Engineer: The target is mouse lymphocyte antigen 6I, and the site mixes exposed hydrophobic side chains with charged ones. How does an antibody cover the greasy parts without stranding the charges?

Target: ERAQGLECYQCYGVPFETSCPSFTCPYPDGFCVAQEEEFIANSQRKKVKSRSCHPFCPDEIEKKFILDPNTKMNISCCQEDLCNAAVPTGG

Starting Fv: VH: QVQLVQSGAEVKKPGSSVKVSCKASGGTFNNFVIHWVRQAPGQGLEWMGGILIISGETDYNQRFKGRVTITADESTSTAYMELSSLRSEDTAVYYCARIEYESGLGTLIAYWGQGTLVTVSS VL: DIVMTQTPLSLSVTPGQPASISCRSSQSLLYPDGKNRLHWYLQKPGQSPQLLIYFVSNRASGVPDRFSGSGSGTDFTLKISRVEAEDVGVYYCMQMVRLPFTFGQGTKLEIK

In silico complex, binder last:
């Protein structure tokens, strides 16, 4: 159906304002991923974002075994070109 | 000082069950994930499952097909792993292990119990 | 499941010489946050495993600086710059990027 692979934004742990470049996902049937992370360390609130392409989409239970429970973390996945510009809000 | 002390060695018959305990001391019990890992004689390490202490949520390696039940008792700072329908290939040392949080990186398995030998023989 | 493959499975080293252990994964260990969740453990004879290196290259508390880790994606390496008698045991790599978590087969290090 597509002549080339899925296009996703890519950046890791950058400020929310940062524009992220795009790239072609190397994984067949891969996912564009949007991750946003907020944590508090010594009364200081930190917010960063990551955009990537991944061969699978992490589920909710799996994330709880992998990630720090003191970190607010939102991860969303999608399979359309450049769909990982932002993490969908509230629903 | 974090310590994990496990119950003693057990000899079991095929088809029975075993329940291994893991008592945590030093530090807080309810803020951690406890993992269970086994090692057959002369073999490598195999993750069996884990429990998030504060919520009680668990996940298991599907190769055990529901034979493993992991629980915790916060009042005694003790986690338990029960393996049912024992087979001779379940003969192994069973370890409990606790995660540590590393700021800026995430979680990792950092502390291990002394291990509990379970021998399954007729 | 992510398959973790270690090479060599056995290593005999003259004291004072370097050693290198390779760990390859069947899938990338790069998590969506940009971190490779690959850890190394040492199991000394008769002991429980102990954390050696975490998140590819960070030494656990008390681990001598002759131990170092490197790599990314699917290829990772543990190096010991000068092997000492206390380094004998079995080294395992472990991925914590996808359930079930999995270990390499282990590399047994012996003194020649």
């Amino acid at each position: 159906e597509r002549a080339q692979g899925l296009e996703c934004y890519q950046c890791y742990g950058v400020p929310f304002e940062t524009s992220c470049p795009s790239f072609t996902c190397p994984y067949p049937d891969g996912f564009c991923v949007a991750q946003e992370e907020e944590f508090i360390a010594n009364s200081q609130r930190k917010k960063v974002k990551s955009r990537s392409c991944h061969p699978f989409c992490p589920d909710e239970i799996e994330k709880k075994f992998i990630l720090d429970p003191n970190t607010k973390m939102n991860i969303s996945c999608c399979q359309e070109d450049l769909c990982n510009a932002a993490v969908p809000t509230g629903g | 000082q974090v310590q994990l002390v496990q119950s003693g060695a057990e000899v079991k018959k095929p088809g029975s069950s075993v329940k291994v305990s893991c008592k945590a001391s030093g530090g807080t019990f309810n803020n951690f994930v406890i993992h269970w890992v086994r090692q057959a004689p002369g073999q490598g390490l195999e993750w069996m499952g884990g429990i998030l202490i504060i919520s009680g949520e668990t996940d298991y390696n599907q190769r055990f097909k529901g034979r493993v039940t992991i629980t915790a008792d916060e009042s005694t700072s003790t986690a338990y792993m029960e393996l049912s329908s024992l087979r001779s290939e379940d003969t192994a040392v069973y370890y409990c292990a606790r995660i540590e949080y590393e700021s800026g990186l995430g979680t990792l398995i950092a502390y291990w119990g002394q291990g509990t030998l379970v021998t399954v023989s007729s | 499941d992510i398959v973790m493959t270690q090479t060599p499975l056995s290593l005999s080293v003259t004291p004072g010489q370097p050693a290198s252990i390779s760990c390859r994964s069947s899938q990338s260990l790069l998590y969506p946050d940009g971190k490779n969740r690959l850890h190394w453990y040492l199991q000394k004879p008769g002991q429980s495993p102990q954390l050696l290196i975490y998140f590819v290259s960070n030494r656990a508390s008390g681990v001598p600086d002759r131990f170092s880790g490197s790599g990314s994606g699917t290829d990772f390496t543990l190096k010991i710059s000068r092997v000492e008698a206390e380094d004998v045991g079995v080294y395992y790599c472990m991925q914590m990027v996808r359930l079930p978590f999995t270990f390499g087969q282990g590399t047994k290090l012996e003194i020649k």

Analyst: Every structure and outcome here reflects a computed view of the interface, not a laboratory measurement. HC and LC mark the binder's heavy and light chains, each numbered sequentially. The template is the best design so far.

Engineer: Is LC D33N an upgrade over the starting design?

Analyst: No, it's a predicted downgrade. This CDR-L1 residue loses its charge but keeps a backbone hydrogen bond to target Q35. Elsewhere, LC R98 loses its salt bridge with target E62, which may explain the cost. The template stays.

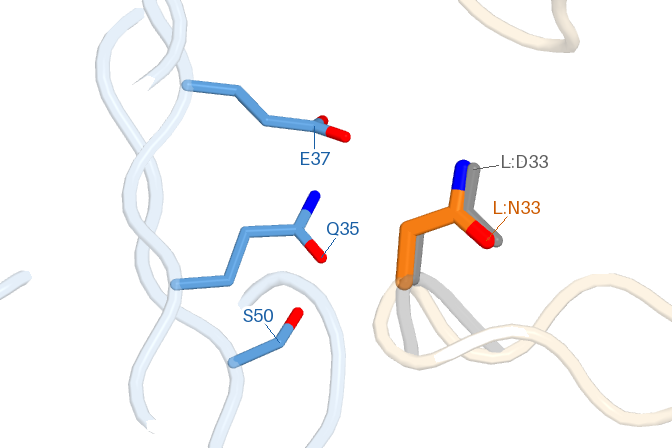
LC D33N near target Q35, E37 and S50, with the old side chain gray, the new one orange and target residues blue. Only one of the repeated predictions is pictured each time, with dashes for its possible hydrogen bonds; the description keeps to bonds found in a majority of the models.

Engineer: How does LC P32F alter the interaction?

Analyst: The modelled interaction is enhanced, and this becomes the template. Proline in CDR-L1 touches target V33 and H54. Phenylalanine keeps both and reaches Q35, P58 and I75, so its ring probably covers more of a largely nonpolar patch.

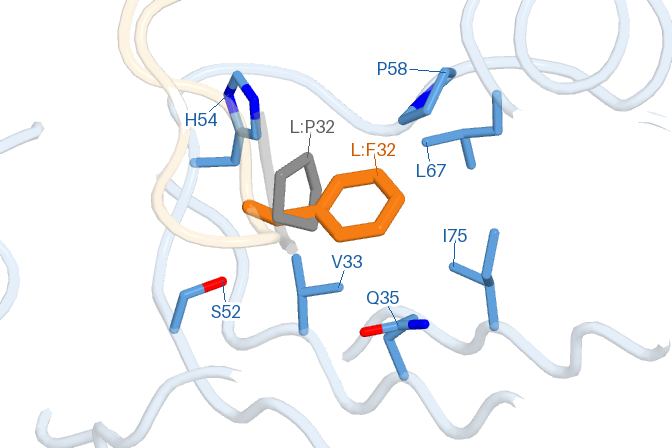
LC P32F with target V33, Q35, H54, P58 and I75.

Engineer: Which way does binding move with HC G50F?

Analyst: Sharply downward in the prediction, so glycine stays. This CDR-H2 position just grazes target F65, and with phenylalanine the complex cannot be placed reliably. There may be no room for a ring.

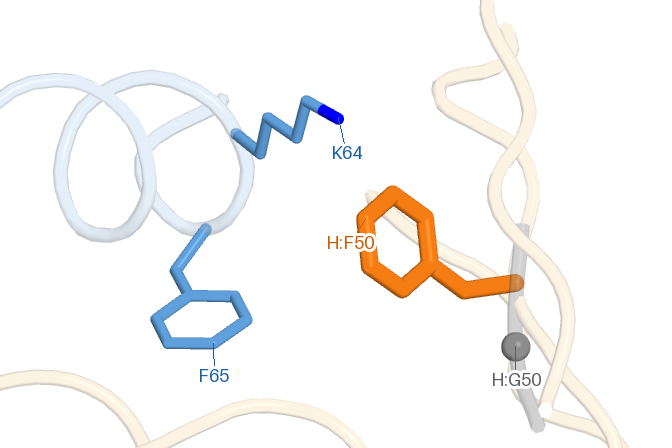
HC G50F beside target K64 and F65.

Engineer: Is HC G50R an upgrade?

Analyst: No, it's a large predicted downgrade. Arginine hydrogen-bonds to the backbone of target K64, but the binder shifts. HC V33 and W47 leave target F65, and HC L52 leaves K64. Bulk here again seems disruptive.

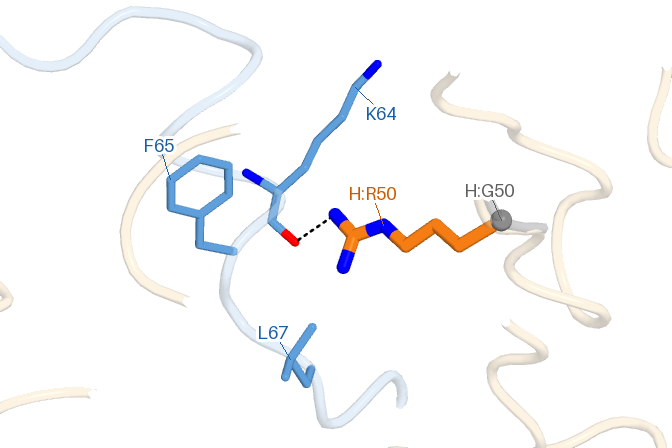
HC G50R near target K64, F65 and L67, with the old binder overlaid on the new pose.

Engineer: What does HC L52V do to the interaction?

Analyst: It's predicted to enhance it, and valine joins the template. The shorter CDR-H2 side chain still rests against target K64 and F65 while giving up P69. Those contacts don't explain the gain.

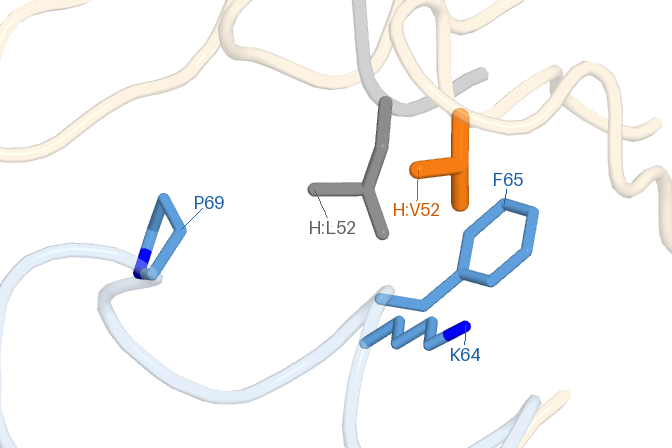
HC L52V with target K64, F65 and P69.

Engineer: In which direction does LC Y31F take binding?

Analyst: Downward, as computed, so tyrosine stays. Without its hydroxyl, the CDR-L1 ring keeps target I66 and L67 and trades F56 for I75. HC Y101 also loses its hydrogen bond to the backbone of target I66, so the cost may be indirect.

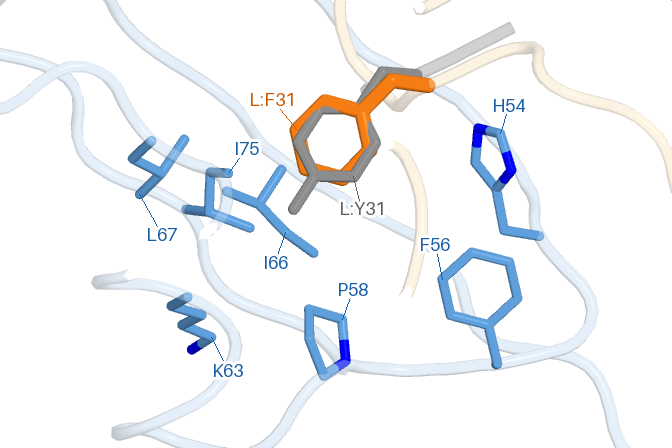
LC Y31F among target F56, I66, L67 and I75.

Engineer: Is the reversal, LC F32P, an upgrade?

Analyst: No, it's a large modelled downgrade. Proline holds target V33 and H54 but gives up F56, P58 and I75. That supports the value of broad aromatic coverage, and phenylalanine remains.

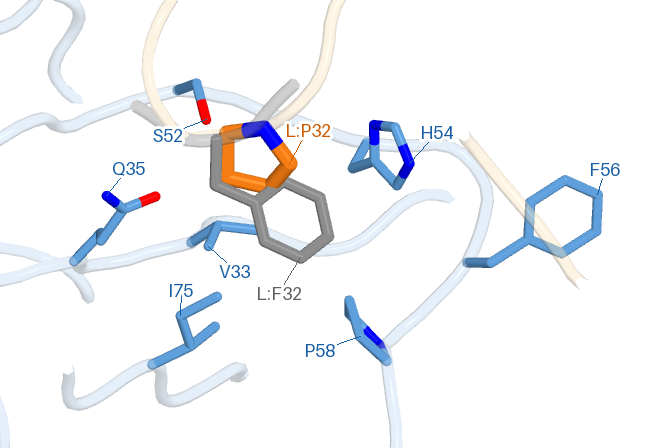
LC F32P with target V33, H54, F56, P58 and I75.

Engineer: How does LC V97A affect the interaction?

Analyst: It leaves the predicted interaction essentially unaltered. Valine in CDR-L3 lies against target F56, whereas alanine only brushes F56 and I66. A new hydrogen bond from LC R37 to the backbone of target I66 may compensate. The template keeps valine.

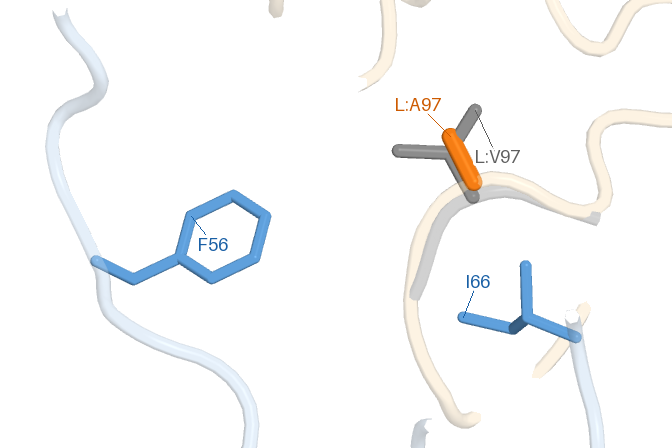
LC V97A beside target F56 and I66.

Engineer: Which way does binding go with HC Y101M?

Analyst: It's expected to deteriorate, so tyrosine stays. That CDR-H3 tyrosine hydrogen-bonds to the backbone of target I66 and leans on L67 and D68. Methionine only skims target D68 and N70, plausibly because it has neither the ring nor the hydroxyl.

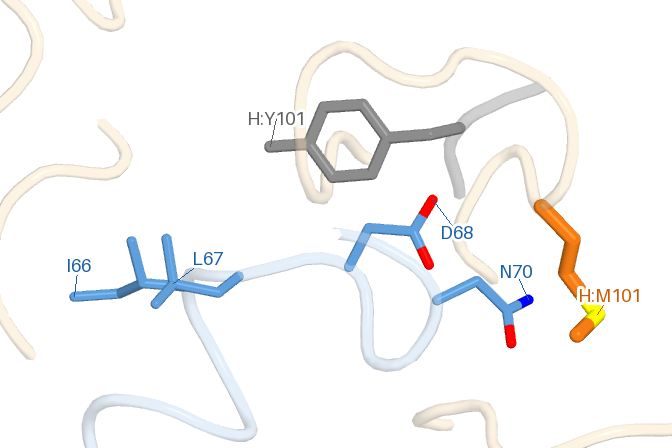
HC Y101M with target I66, L67, D68 and N70.

Engineer: Is HC I53M an upgrade?

Analyst: No, it's a sideways move in the prediction, and the template is unchanged. Neither side chain at this CDR-H2 position makes lasting contact with the target.

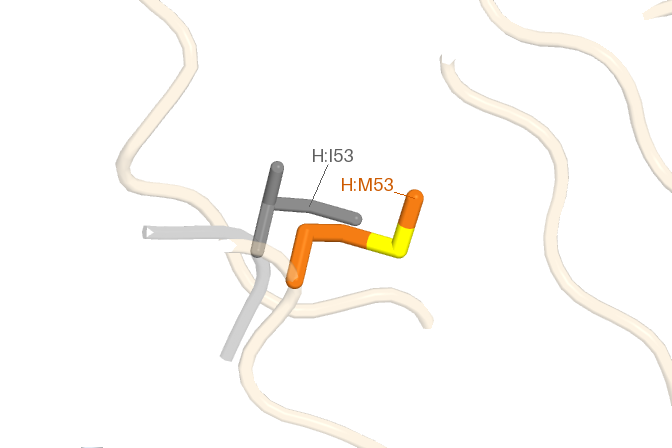
HC I53M, with no target residue near enough to draw.

Engineer: How do HC G50Y and T58L, together with LC L30Y and L99Y, alter the interaction?

Analyst: The computed interaction is greatly diminished, and none is kept. In the template, HC G50 and T58 lightly touch target F65. LC L30 contacts target Y12 and H54, while LC L99 contacts target E62 and F65. The variant has no dependable placement to compare. Bulk at HC 50 is a suspect, but this trial cannot separate the substitutions.

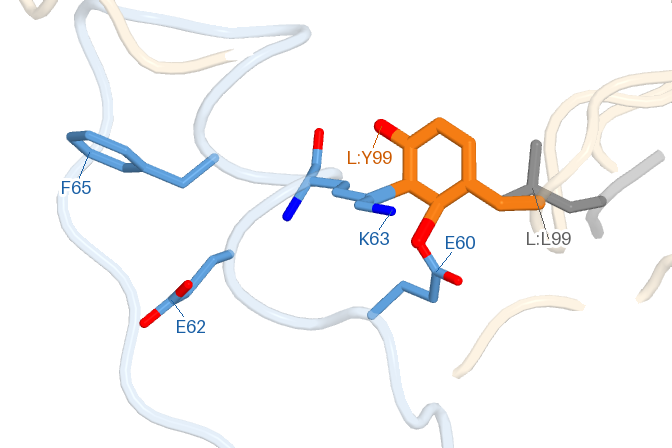
LC L99Y near target E60, E62, K63 and F65.

Engineer: Where does binding go with HC S55D and G104A plus LC V97L and R98K?

Analyst: Downward, by prediction, so the template stands. HC D55 gains a salt bridge with target K64, but HC E57 loses its own. LC K98 lacks arginine's bridge to target E62, and LC L97 comes away from target F56. HC 104 stays marginal near target I40 and A41. The losses may outweigh the gains, though no single substitution can be blamed.

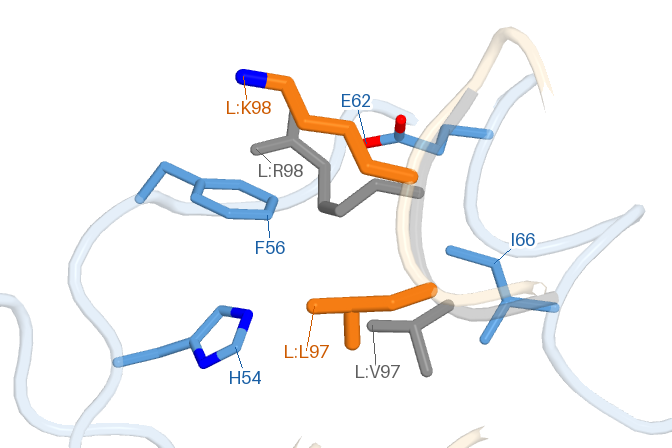
LC R98K and V97L with target H54, F56, E62 and I66.

Engineer: Is HC V33I and S55D with LC Y31F and D33N an upgrade?

Analyst: Yes, it's a predicted upgrade, and all four enter the template. HC I33, in CDR-H1, keeps target F65 and adds P69. HC D55 turns a glancing contact with target K64 into a salt bridge. LC F31 holds target I66 and L67 but releases F56. LC N33 removes a negative charge near target E37, probably easing repulsion.

Both LC substitutions fare worse alone on earlier templates, so context seems to matter, and none of the four earns individual credit.

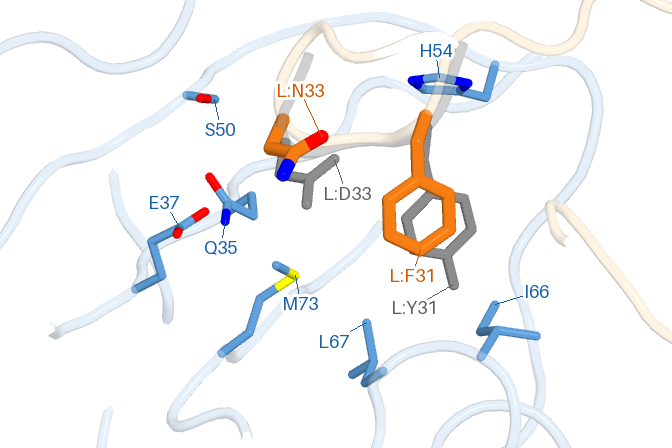
LC Y31F and D33N with target Q35, E37, I66 and L67.

Engineer: How does LC N33I change the interaction?

Analyst: The modelled interaction is greatly diminished, so asparagine stays. Isoleucine presses against target Y12, Q35 and S50, which asparagine only grazes. The binder shifts, HC I33 loses target P69, and HC E57 loses its bridge to target K64. A branched hydrophobe may fit this rather polar spot only by displacing the binder.

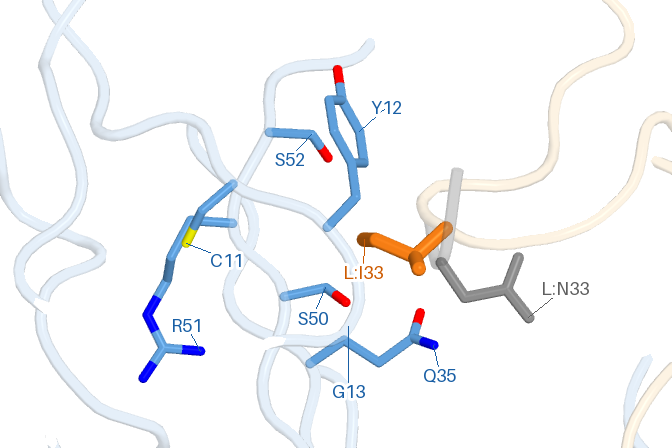
LC N33I near target Y12, Q35 and S50.

Engineer: Which design is best overall?

Analyst: The one carrying HC V33I, L52V and S55D with LC Y31F, P32F and D33N. Its interface is confidently modelled, and its predicted binding is far better than the starting design's.

Final sequence: VH: QVQLVQSGAEVKKPGSSVKVSCKASGGTFNNFIIHWVRQAPGQGLEWMGGIVIIDGETDYNQRFKGRVTITADESTSTAYMELSSLRSEDTAVYYCARIEYESGLGTLIAYWGQGTLVTVSS VL: DIVMTQTPLSLSVTPGQPASISCRSSQSLLFFNGKNRLHWYLQKPGQSPQLLIYFVSNRASGVPDRFSGSGSGTDFTLKISRVEAEDVGVYYCMQMVRLPFTFGQGTKLEIK

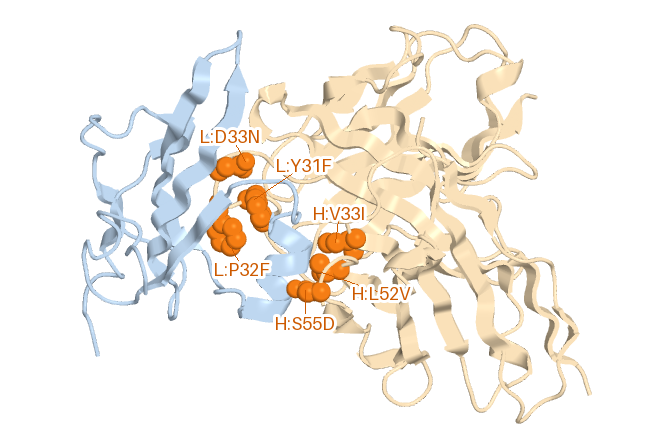
The whole final complex, with the target pale blue, the binder pale orange and side chains differing from the start as orange spheres.

Engineer: What does this target want from a binder?

Analyst: The predictions favor an aromatic ring at LC 32, spread across target V33, H54, F56, P58 and I75. They also favor hydrophobic cover for the target's helical F65, I66 and L67, supplied by aliphatic HC I33, HC V52 and LC L99 and aromatic LC F31 and F101.

Around that core, the favored design pairs acidic HC D55 and E57 with target K64, and LC R98 with target E62. It keeps tyrosine at HC 101, beside target D68.

The predictions argue against bulky replacements for HC G50, proline at LC 32, isoleucine at LC 33 and methionine at HC 101. They also disfavor new local contacts that come with a shift of the whole binder.